# Reading a nanobody interface, mutation by mutation

A histidine in a loop stands out at this site, among strands that mix greasy and positively charged side chains. The target is a FAM124 domain-containing protein from Amniota, possibly a single domain of it, and the binder is a nanobody. All structures and binding effects here are computed predictions, not experimental measurements.

Target sequence: MSVLLFLQENLGEERLFRVLDSLQHWPWQCYPTQNTQGRPCPYILANQEFYSLDSQMPIWGVRQVHCGTEILRVTLYCSFDNYEDAIRLYAMILQREATLQKSNFCFFVLYSTETFALQLSLKQLPLGTSVDPKEASVLQFKVQEIGQLVPLLPHPCVPISRTRWQTQDYDGNKILLQVQLNPGLGVRNEFPPQMDGSAPPSTEKDKKDQQLQQKFEHLSYGSGSSIHTLKVL

Starting nanobody: QVQLVESGGGLVRPGGSLRLSCAASGSTISGYDMGWYRQAPGKQRELVARIYVSGDTKYADSVKGRFTISRDNAKNAVYLQMNSLKPEDTAVYYCNARDEIDPDDDYWGQGTQVTVSS

Here is the predicted structure of the unmutated complex.
Amino acid sequence: MSVLLFLQENLGEERLFRVLDSLQHWPWQCYPTQNTQGRPCPYILANQEFYSLDSQMPIWGVRQVHCGTEILRVTLYCSFDNYEDAIRLYAMILQREATLQKSNFCFFVLYSTETFALQLSLKQLPLGTSVDPKEASVLQFKVQEIGQLVPLLPHPCVPISRTRWQTQDYDGNKILLQVQLNPGLGVRNEFPPQMDGSAPPSTEKDKKDQQLQQKFEHLSYGSGSSIHTLKVL
Amino acid sequence: QVQLVESGGGLVRPGGSLRLSCAASGSTISGYDMGWYRQAPGKQRELVARIYVSGDTKYADSVKGRFTISRDNAKNAVYLQMNSLKPEDTAVYYCNARDEIDPDDDYWGQGTQVTVSS
Repeated sequence: MSVLLFLQENLGEERLFRVLDSLQHWPWQCYPTQNTQGRPCPYILANQEFYSLDSQMPIWGVRQVHCGTEILRVTLYCSFDNYEDAIRLYAMILQREATLQKSNFCFFVLYSTETFALQLSLKQLPLGTSVDPKEASVLQFKVQEIGQLVPLLPHPCVPISRTRWQTQDYDGNKILLQVQLNPGLGVRNEFPPQMDGSAPPSTEKDKKDQQLQQKFEHLSYGSGSSIHTLKVL
Repeated sequence: QVQLVESGGGLVRPGGSLRLSCAASGSTISGYDMGWYRQAPGKQRELVARIYVSGDTKYADSVKGRFTISRDNAKNAVYLQMNSLKPEDTAVYYCNARDEIDPDDDYWGQGTQVTVSS
């Protein structure tokens, strides 16, 4: 699993430098480009530096974009033979088609505004390369129901709570399925929006800036509890 | 797959001009941000000029007003016109193709030597 932040060049060099500076210092470690035998490490892109807190957590990177939306991209890796099956699986879970599909790479837009997008991407690994699933990192997906989905999954669903099941994809990546109790309205009678002490942003841009700052600050803390679980909307 | 081959480097006197060319093959460059980078001995590779898919351009401060990047999508080529050359412009010049959203689609040429010397 990797996480890639796509940050606009023209929205502020200070923000970009803060994110990079945080990733380049303890507790973050540069993810190696080569193993001890001089061969490229798995998941490495020739022109992209990655950083990690430890071997069981996602690797993180930053990429600059000229214009357009800023992106938070979570990438799941697929063995060579499982790529097309993984596309179908996540399209079924998400109830949508991939926004872009190439022979070895695709992504789904999970949430978007005019200035921000959250993506799930699938990347096919070279033939003979195995996925190394991250034990400390799990994606959670909201689904309308579980009963019709279970027979179509490659692995058994294990109940964790009344509304959550754990399963795996074809490559052993752990996933959580959260069933909506009221699919027509969502969860509207949640108690107390004030328990976490946050006020909603006044504008859509303010929401995006606060979300990006929160994720950036979580990277800076280094304990990693805030980056272990990413919720998919 | 994009393959990039630079040409047009050489020896030139201070104040002279050179035109670098970057021929692309294997795929069209129309979807890529194209750039020229340079690396002098013992220094880090640095951006010289970039031309985006939109047609917008960006230049290093040290070359503004002297260098011009252009692209010809029909010829699948990118150019760097270098005027008023200075000894500090001496470096190996690299062509780059960059996809903003797919990090796997970043490609480099092998480079062409530019030497500015009297």

Numbering runs sequentially along each chain, without an antibody scheme. The nanobody starts with its CDR2 loop beside the target's His66 and Glu9, and its acidic CDR3 loop near the target's Arg63, Lys102 and Lys123. Each mutant is made from, and compared with, the current lead, initially this starting design.

## Arginine 50 to lysine, serine 54 to glutamate, glutamate 100 to arginine

Q: How do these mutations in CDR2 and CDR3 fare?

A: The prediction is essentially unchanged, and the lead stays. The binder's Arg100 gives up glutamate's contact with target Val65 and its hydrogen bond to the His66 backbone, while Lys50 has no lasting contact. Possibly in compensation, binder Glu54 rests against target Cys67, Ile101 meets target Phe105, and Asp102 pairs with target Lys123.

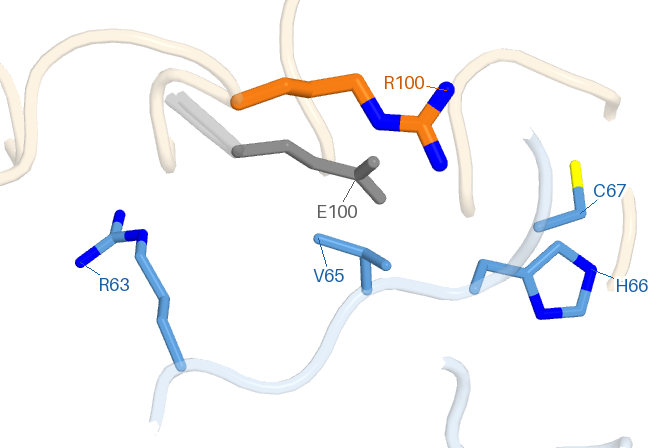
Glutamate 100 to arginine near target Val65 and His66, with the old side chain gray, the new one orange and target residues blue. In every panel, a dashed line is a polar contact in that particular model; some don't hold up in repeat predictions, and the text doesn't count them.

## Tyrosine 52 to aspartate, aspartate 106 to arginine

Q: What follows from adding an acid to CDR2 and reversing a CDR3 charge?

A: A large predicted loss follows, with no reliable pose. In the lead, Tyr52 hydrogen-bonds to target Glu9 and leans on His66, and Asp106 forms a salt bridge with target Arg63. Either replacement could put like charges together.

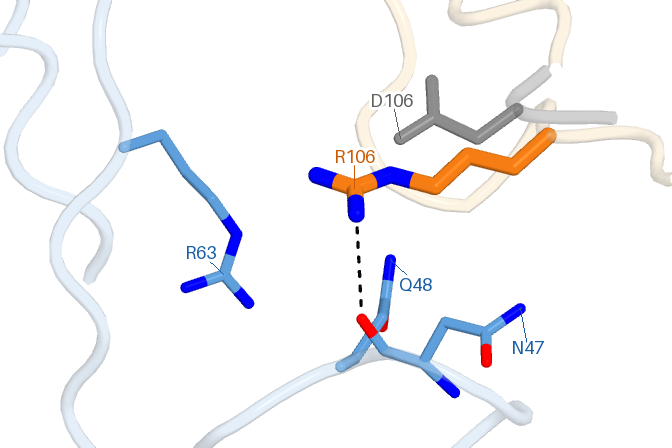
Aspartate 106 to arginine, with target Asn47 and Arg63.

## Tyrosine 52 to arginine

Q: How does a positive charge at this CDR2 position do?

A: It comes out far behind in the prediction, and its placement is uncertain. Arginine could in principle pair with the target's Glu9, but charge apparently cannot replace tyrosine's ring and hydroxyl.

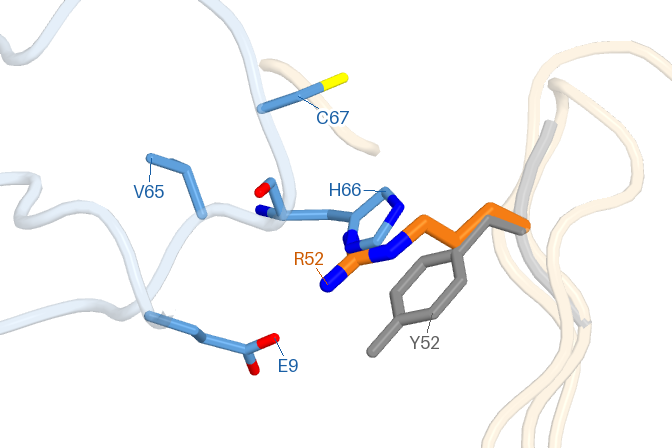
Tyrosine 52 to arginine, overlaid on the earlier pose near target Glu9 and His66.

## Tyrosine 52 to phenylalanine, isoleucine 101 to glutamate

Q: What happens with one hydroxyl fewer in CDR2 and another acid in CDR3?

A: The predicted effect is strongly negative, and no dependable pose emerges. Phenylalanine cannot make tyrosine's hydrogen bond to target Glu9. Binder Ile101 bonds to target Arg73 through its backbone, but its side chain lies near greasy residues that may suit glutamate poorly.

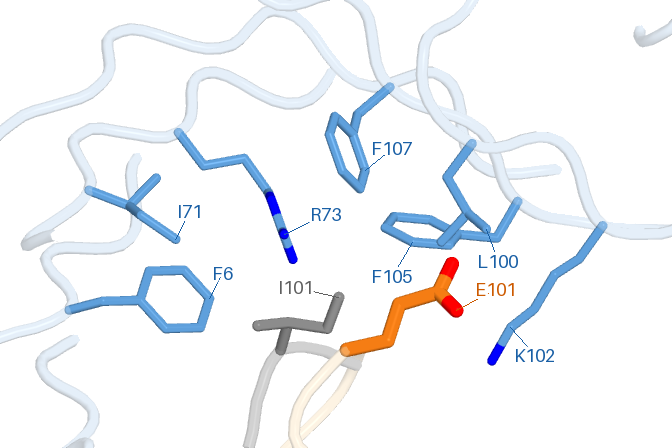
Isoleucine 101 to glutamate, overlaid on the earlier pose near target Phe6, Ile71 and Arg73.

## Isoleucine 101 to leucine, aspartate 106 to glutamate

Q: What do these conservative CDR3 mutations do?

A: They bring a predicted gain, and the mutant becomes the current lead. Binder Leu101 keeps the backbone bond to target Arg73 and adds contact with Phe6. Binder Glu106 trades the salt bridge with target Arg63 for a hydrogen bond to Asn47, while Arg98 loses contacts with target Arg63 and Gln64. Better hydrophobic fit may help, though neither mutation is tested alone.

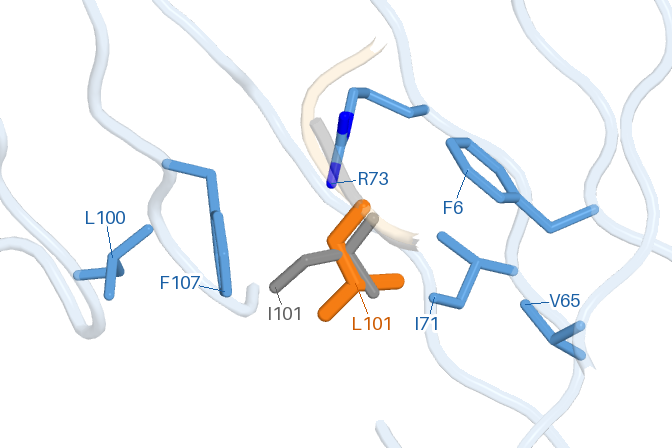
Isoleucine 101 to leucine, with target Phe6, Ile71 and Arg73.

## Arginine 50 to histidine, aspartate 102 to leucine, aspartate 104 to glutamine

Q: How does removing charges from CDR2 and CDR3 turn out?

A: The mutant falls far behind in the prediction and lacks a trustworthy pose. In the current lead, binder Arg50 pairs with target Glu9, Asp102 with target Lys102, and Asp104 with target Lys123. Giving up these salt bridges together plausibly explains the loss.

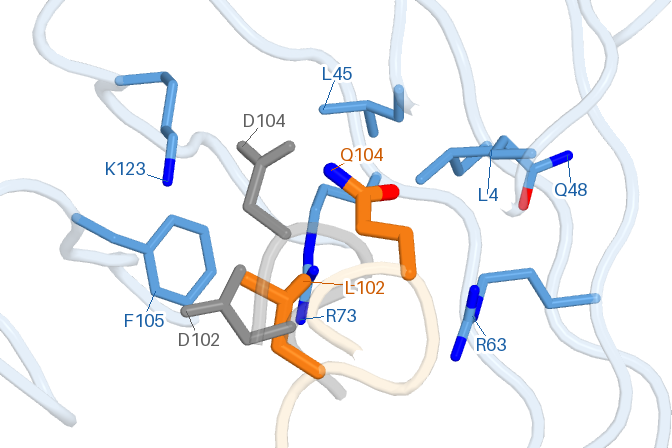
Aspartate 102 to leucine and aspartate 104 to glutamine, overlaid on the earlier pose near target Phe105 and Lys123.

## Tyrosine 52 to asparagine

Q: What does a small amide do at this CDR2 position?

A: It causes a large predicted loss. Binder Asn52 only grazes target Cys67, abandoning Glu9 and His66. Binder Asp56 also lets go of target His66, suggesting that tyrosine steadies its neighbors.

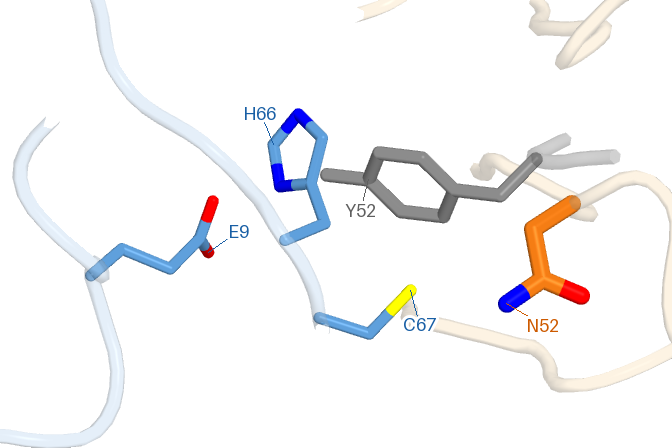
Tyrosine 52 to asparagine, with target Glu9, His66 and Cys67.

## Leucine 101 to glutamate, glutamate 106 to tyrosine

Q: How does this CDR3 pair compare with the current lead?

A: It comes out far behind in the prediction, without a credible pose. The mutations replace the leucine touching target Phe6 and the glutamate bonded to target Asn47. Both mutants with glutamate at 101 fare badly, hinting that charge is unwelcome there, but each carries another mutation.

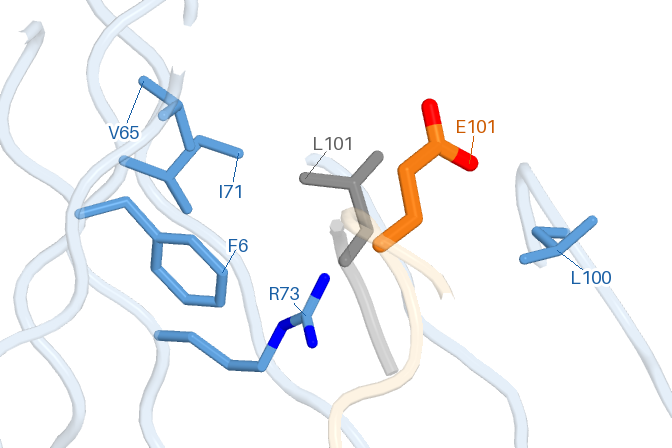
Leucine 101 to glutamate, with target Phe6, Ile71 and Arg73.

## Aspartate 56 to tyrosine, proline 103 to glycine

Q: What comes of a ring in CDR2 and a glycine in CDR3?

A: The predicted effect is heavily negative, and the pose is unresolved. The lead's Asp56 hydrogen-bonds to target His66, and its Pro103 sits against target Leu45 and Arg63. Glycine offers no side chain and may loosen the loop, though either mutation could be responsible.

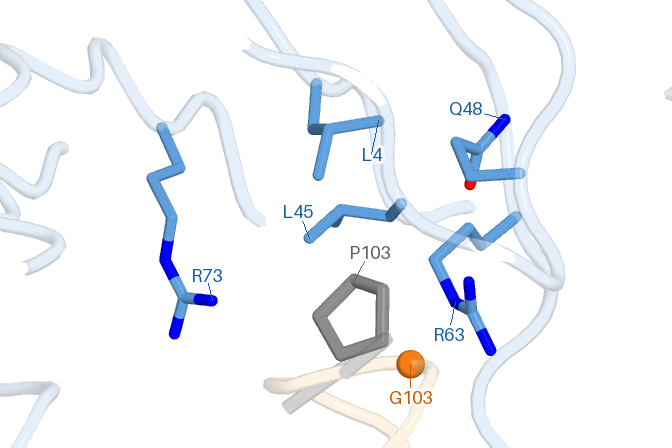
Proline 103 to glycine, with target Leu4, Leu45 and Arg63.

## Tyrosine 52 to phenylalanine, aspartate 105 to arginine

Q: What happens when phenylalanine in CDR2 accompanies a charge reversal in CDR3?

A: The result is a predicted loss. Binder Phe52 still leans on target His66 but loses the bond to Glu9. Binder Arg105 turns a salt bridge with target Lys102 into a meeting of like charges, and nearby contacts with target Phe105 and Leu45 disappear. Both mutations may contribute.

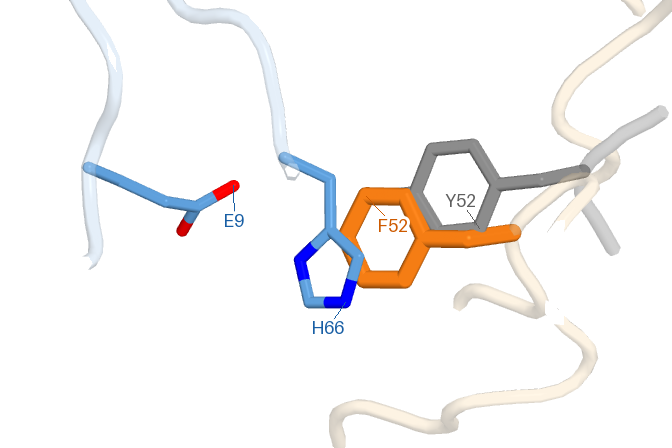
Tyrosine 52 to phenylalanine, with target Glu9 and His66.

## Arginine 50 to glycine, tyrosine 52 to serine, glutamate 100 to aspartate

Q: How do shorter side chains across CDR2 and CDR3 fare?

A: They land far behind in the prediction, with no convincing placement. The binder loses the arginine and tyrosine that engage target Glu9. Aspartate may also be too short to copy Glu100's contacts with target Val65 and His66.

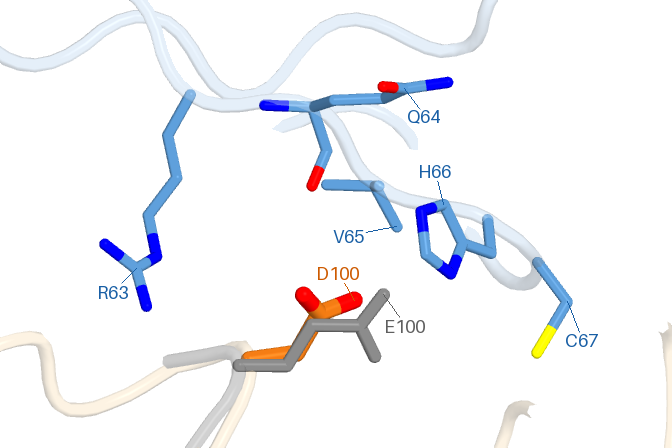
Glutamate 100 to aspartate, with target Arg63, Val65 and His66.

## Tyrosine 52 to glutamine

Q: What does a longer amide do in this CDR2 spot?

A: The predicted loss is large. Binder Gln52 merely brushes target His66 and Cys67 and misses Glu9. Asp56 again releases target His66, and although binder Arg50 moves against that histidine, it seems a poor substitute for the ring.

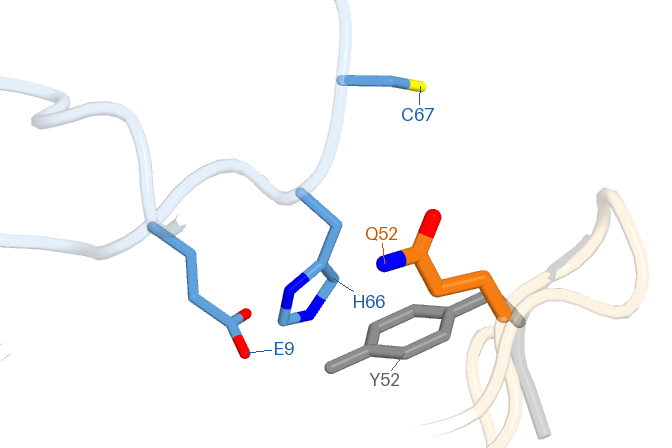
Tyrosine 52 to glutamine, with target Glu9, His66 and Cys67.

## Aspartate 102 to isoleucine

Q: How does a greasy side chain do at this CDR3 position?

A: It comes out behind in the prediction. Binder Ile102 nestles against target Leu100, Lys102 and Phe105 but cannot keep the salt bridge to that lysine. Hydrogen bonds to target Glu9 and Asn47 also vanish. The charge pair seems worth more than the added packing.

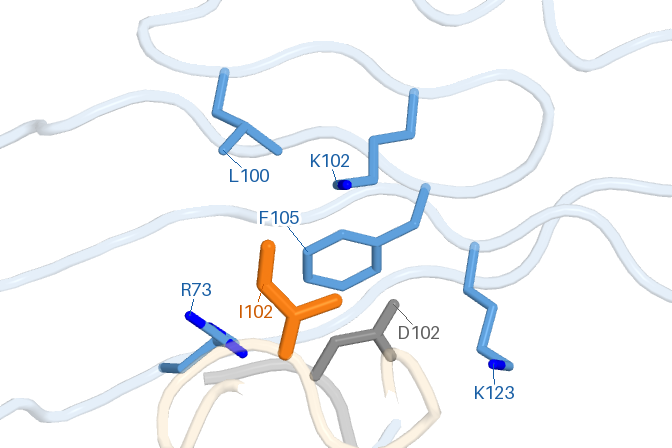
Aspartate 102 to isoleucine, with target Leu100, Lys102 and Phe105.

## Aspartate 33 to isoleucine, serine 54 to asparagine, aspartate 104 to tyrosine

Q: What does a mutation in each of CDR1, CDR2 and CDR3 do?

A: The predicted effect is positive, making this the current lead. Binder Tyr104 gives up the salt bridge with target Lys123 but stays against it and Leu45, adding contact with Phe105 and a hydrogen bond to Tyr77. Binder Leu101 shifts from target Phe6 to Phe107. With Ile33 making no lasting contact and Asn54 only skimming the target, tyrosine is the likeliest contributor, though it is not isolated.

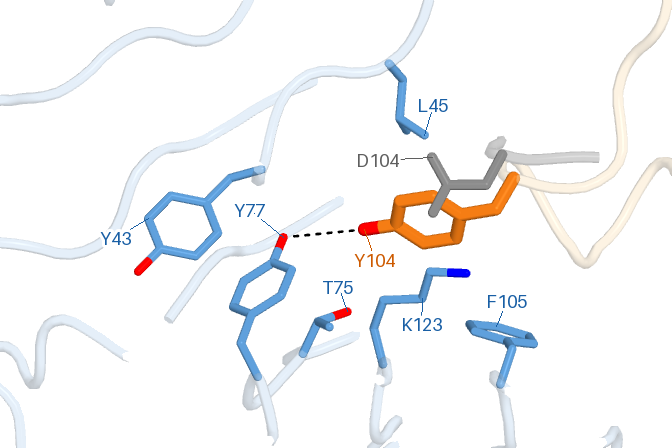
Aspartate 104 to tyrosine, with target Leu45, Tyr77, Phe105 and Lys123.

## Proline 103 to isoleucine

Q: What does a branched side chain do in place of the CDR3 proline?

A: It comes out ahead in the prediction and becomes the current lead. Where proline touched target Leu45 and Arg63, isoleucine meets Leu4, Phe6, Ala46 and Arg63, probably filling this largely greasy patch better. Binder Tyr104 also reaches target Ala46, and Lys58 gains a salt bridge with target Glu13.

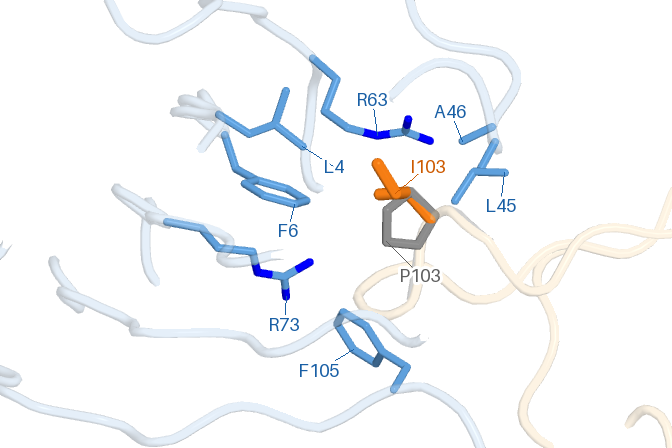
Proline 103 to isoleucine, with target Leu4, Phe6, Ala46 and Arg63.

## Aspartate 56 to lysine, tyrosine 104 to glutamine

Q: How do a CDR2 charge reversal and a CDR3 amide fare together?

A: They produce a large predicted loss. Binder Lys56 loses aspartate's hold on target His66. Binder Gln104 still touches target Lys123 but no longer reaches Leu45, Ala46, Phe105 or Tyr77. Either change could account for the drop.

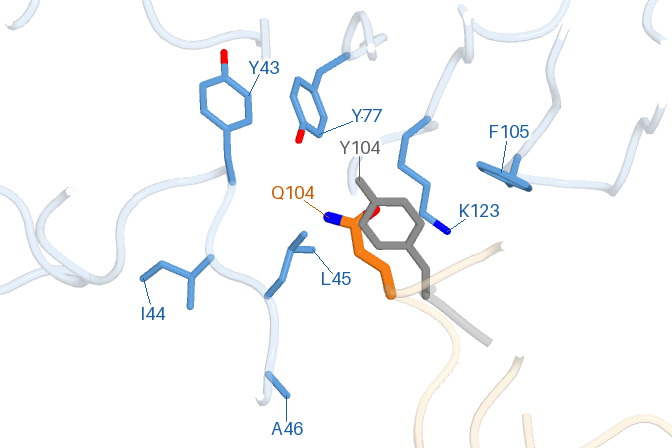
Tyrosine 104 to glutamine, with target Leu45, Tyr77, Phe105 and Lys123.

## What this target wants

The best design carries aspartate 33 to isoleucine, serine 54 to asparagine, isoleucine 101 to leucine, proline 103 to isoleucine, aspartate 104 to tyrosine and aspartate 106 to glutamate. It comes out far ahead of the start in the prediction, with a confidently modelled interface.

Final nanobody: QVQLVESGGGLVRPGGSLRLSCAASGSTISGYIMGWYRQAPGKQRELVARIYVNGDTKYADSVKGRFTISRDNAKNAVYLQMNSLKPEDTAVYYCNARDELDIYDEYWGQGTQVTVSS

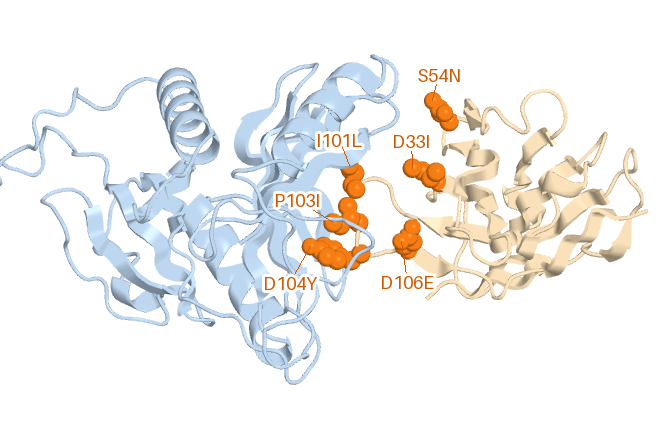
The final complex, with the target pale blue, the binder pale orange and the mutated side chains as orange spheres.

In CDR2, the predictions favor Tyr52, whose ring meets target His66 while its hydroxyl bonds to Glu9. Binder Asp56 also holds that histidine, Arg50 pairs with target Glu9, and Lys58 pairs with both Glu9 and Glu13.

In CDR3, they favor a hydrophobic center: Leu101 by target Phe107, Ile103 against target Leu4 and Phe6, and Tyr104 across target Leu45 and Phe105, bonded to Tyr77. Acids at binder positions 102 and 105 suit the target's Lys102. Binder Glu100 contacts target Val65 and His66, though it is replaced without predicted cost in one combined mutant.

The predictions argue most clearly against replacing Tyr52 or making binder position 102 greasy. On weaker evidence from combined mutations, they also disfavor glutamate at 101, glycine at 103, glutamine at 104, arginine at 105 and the loss of Asp56.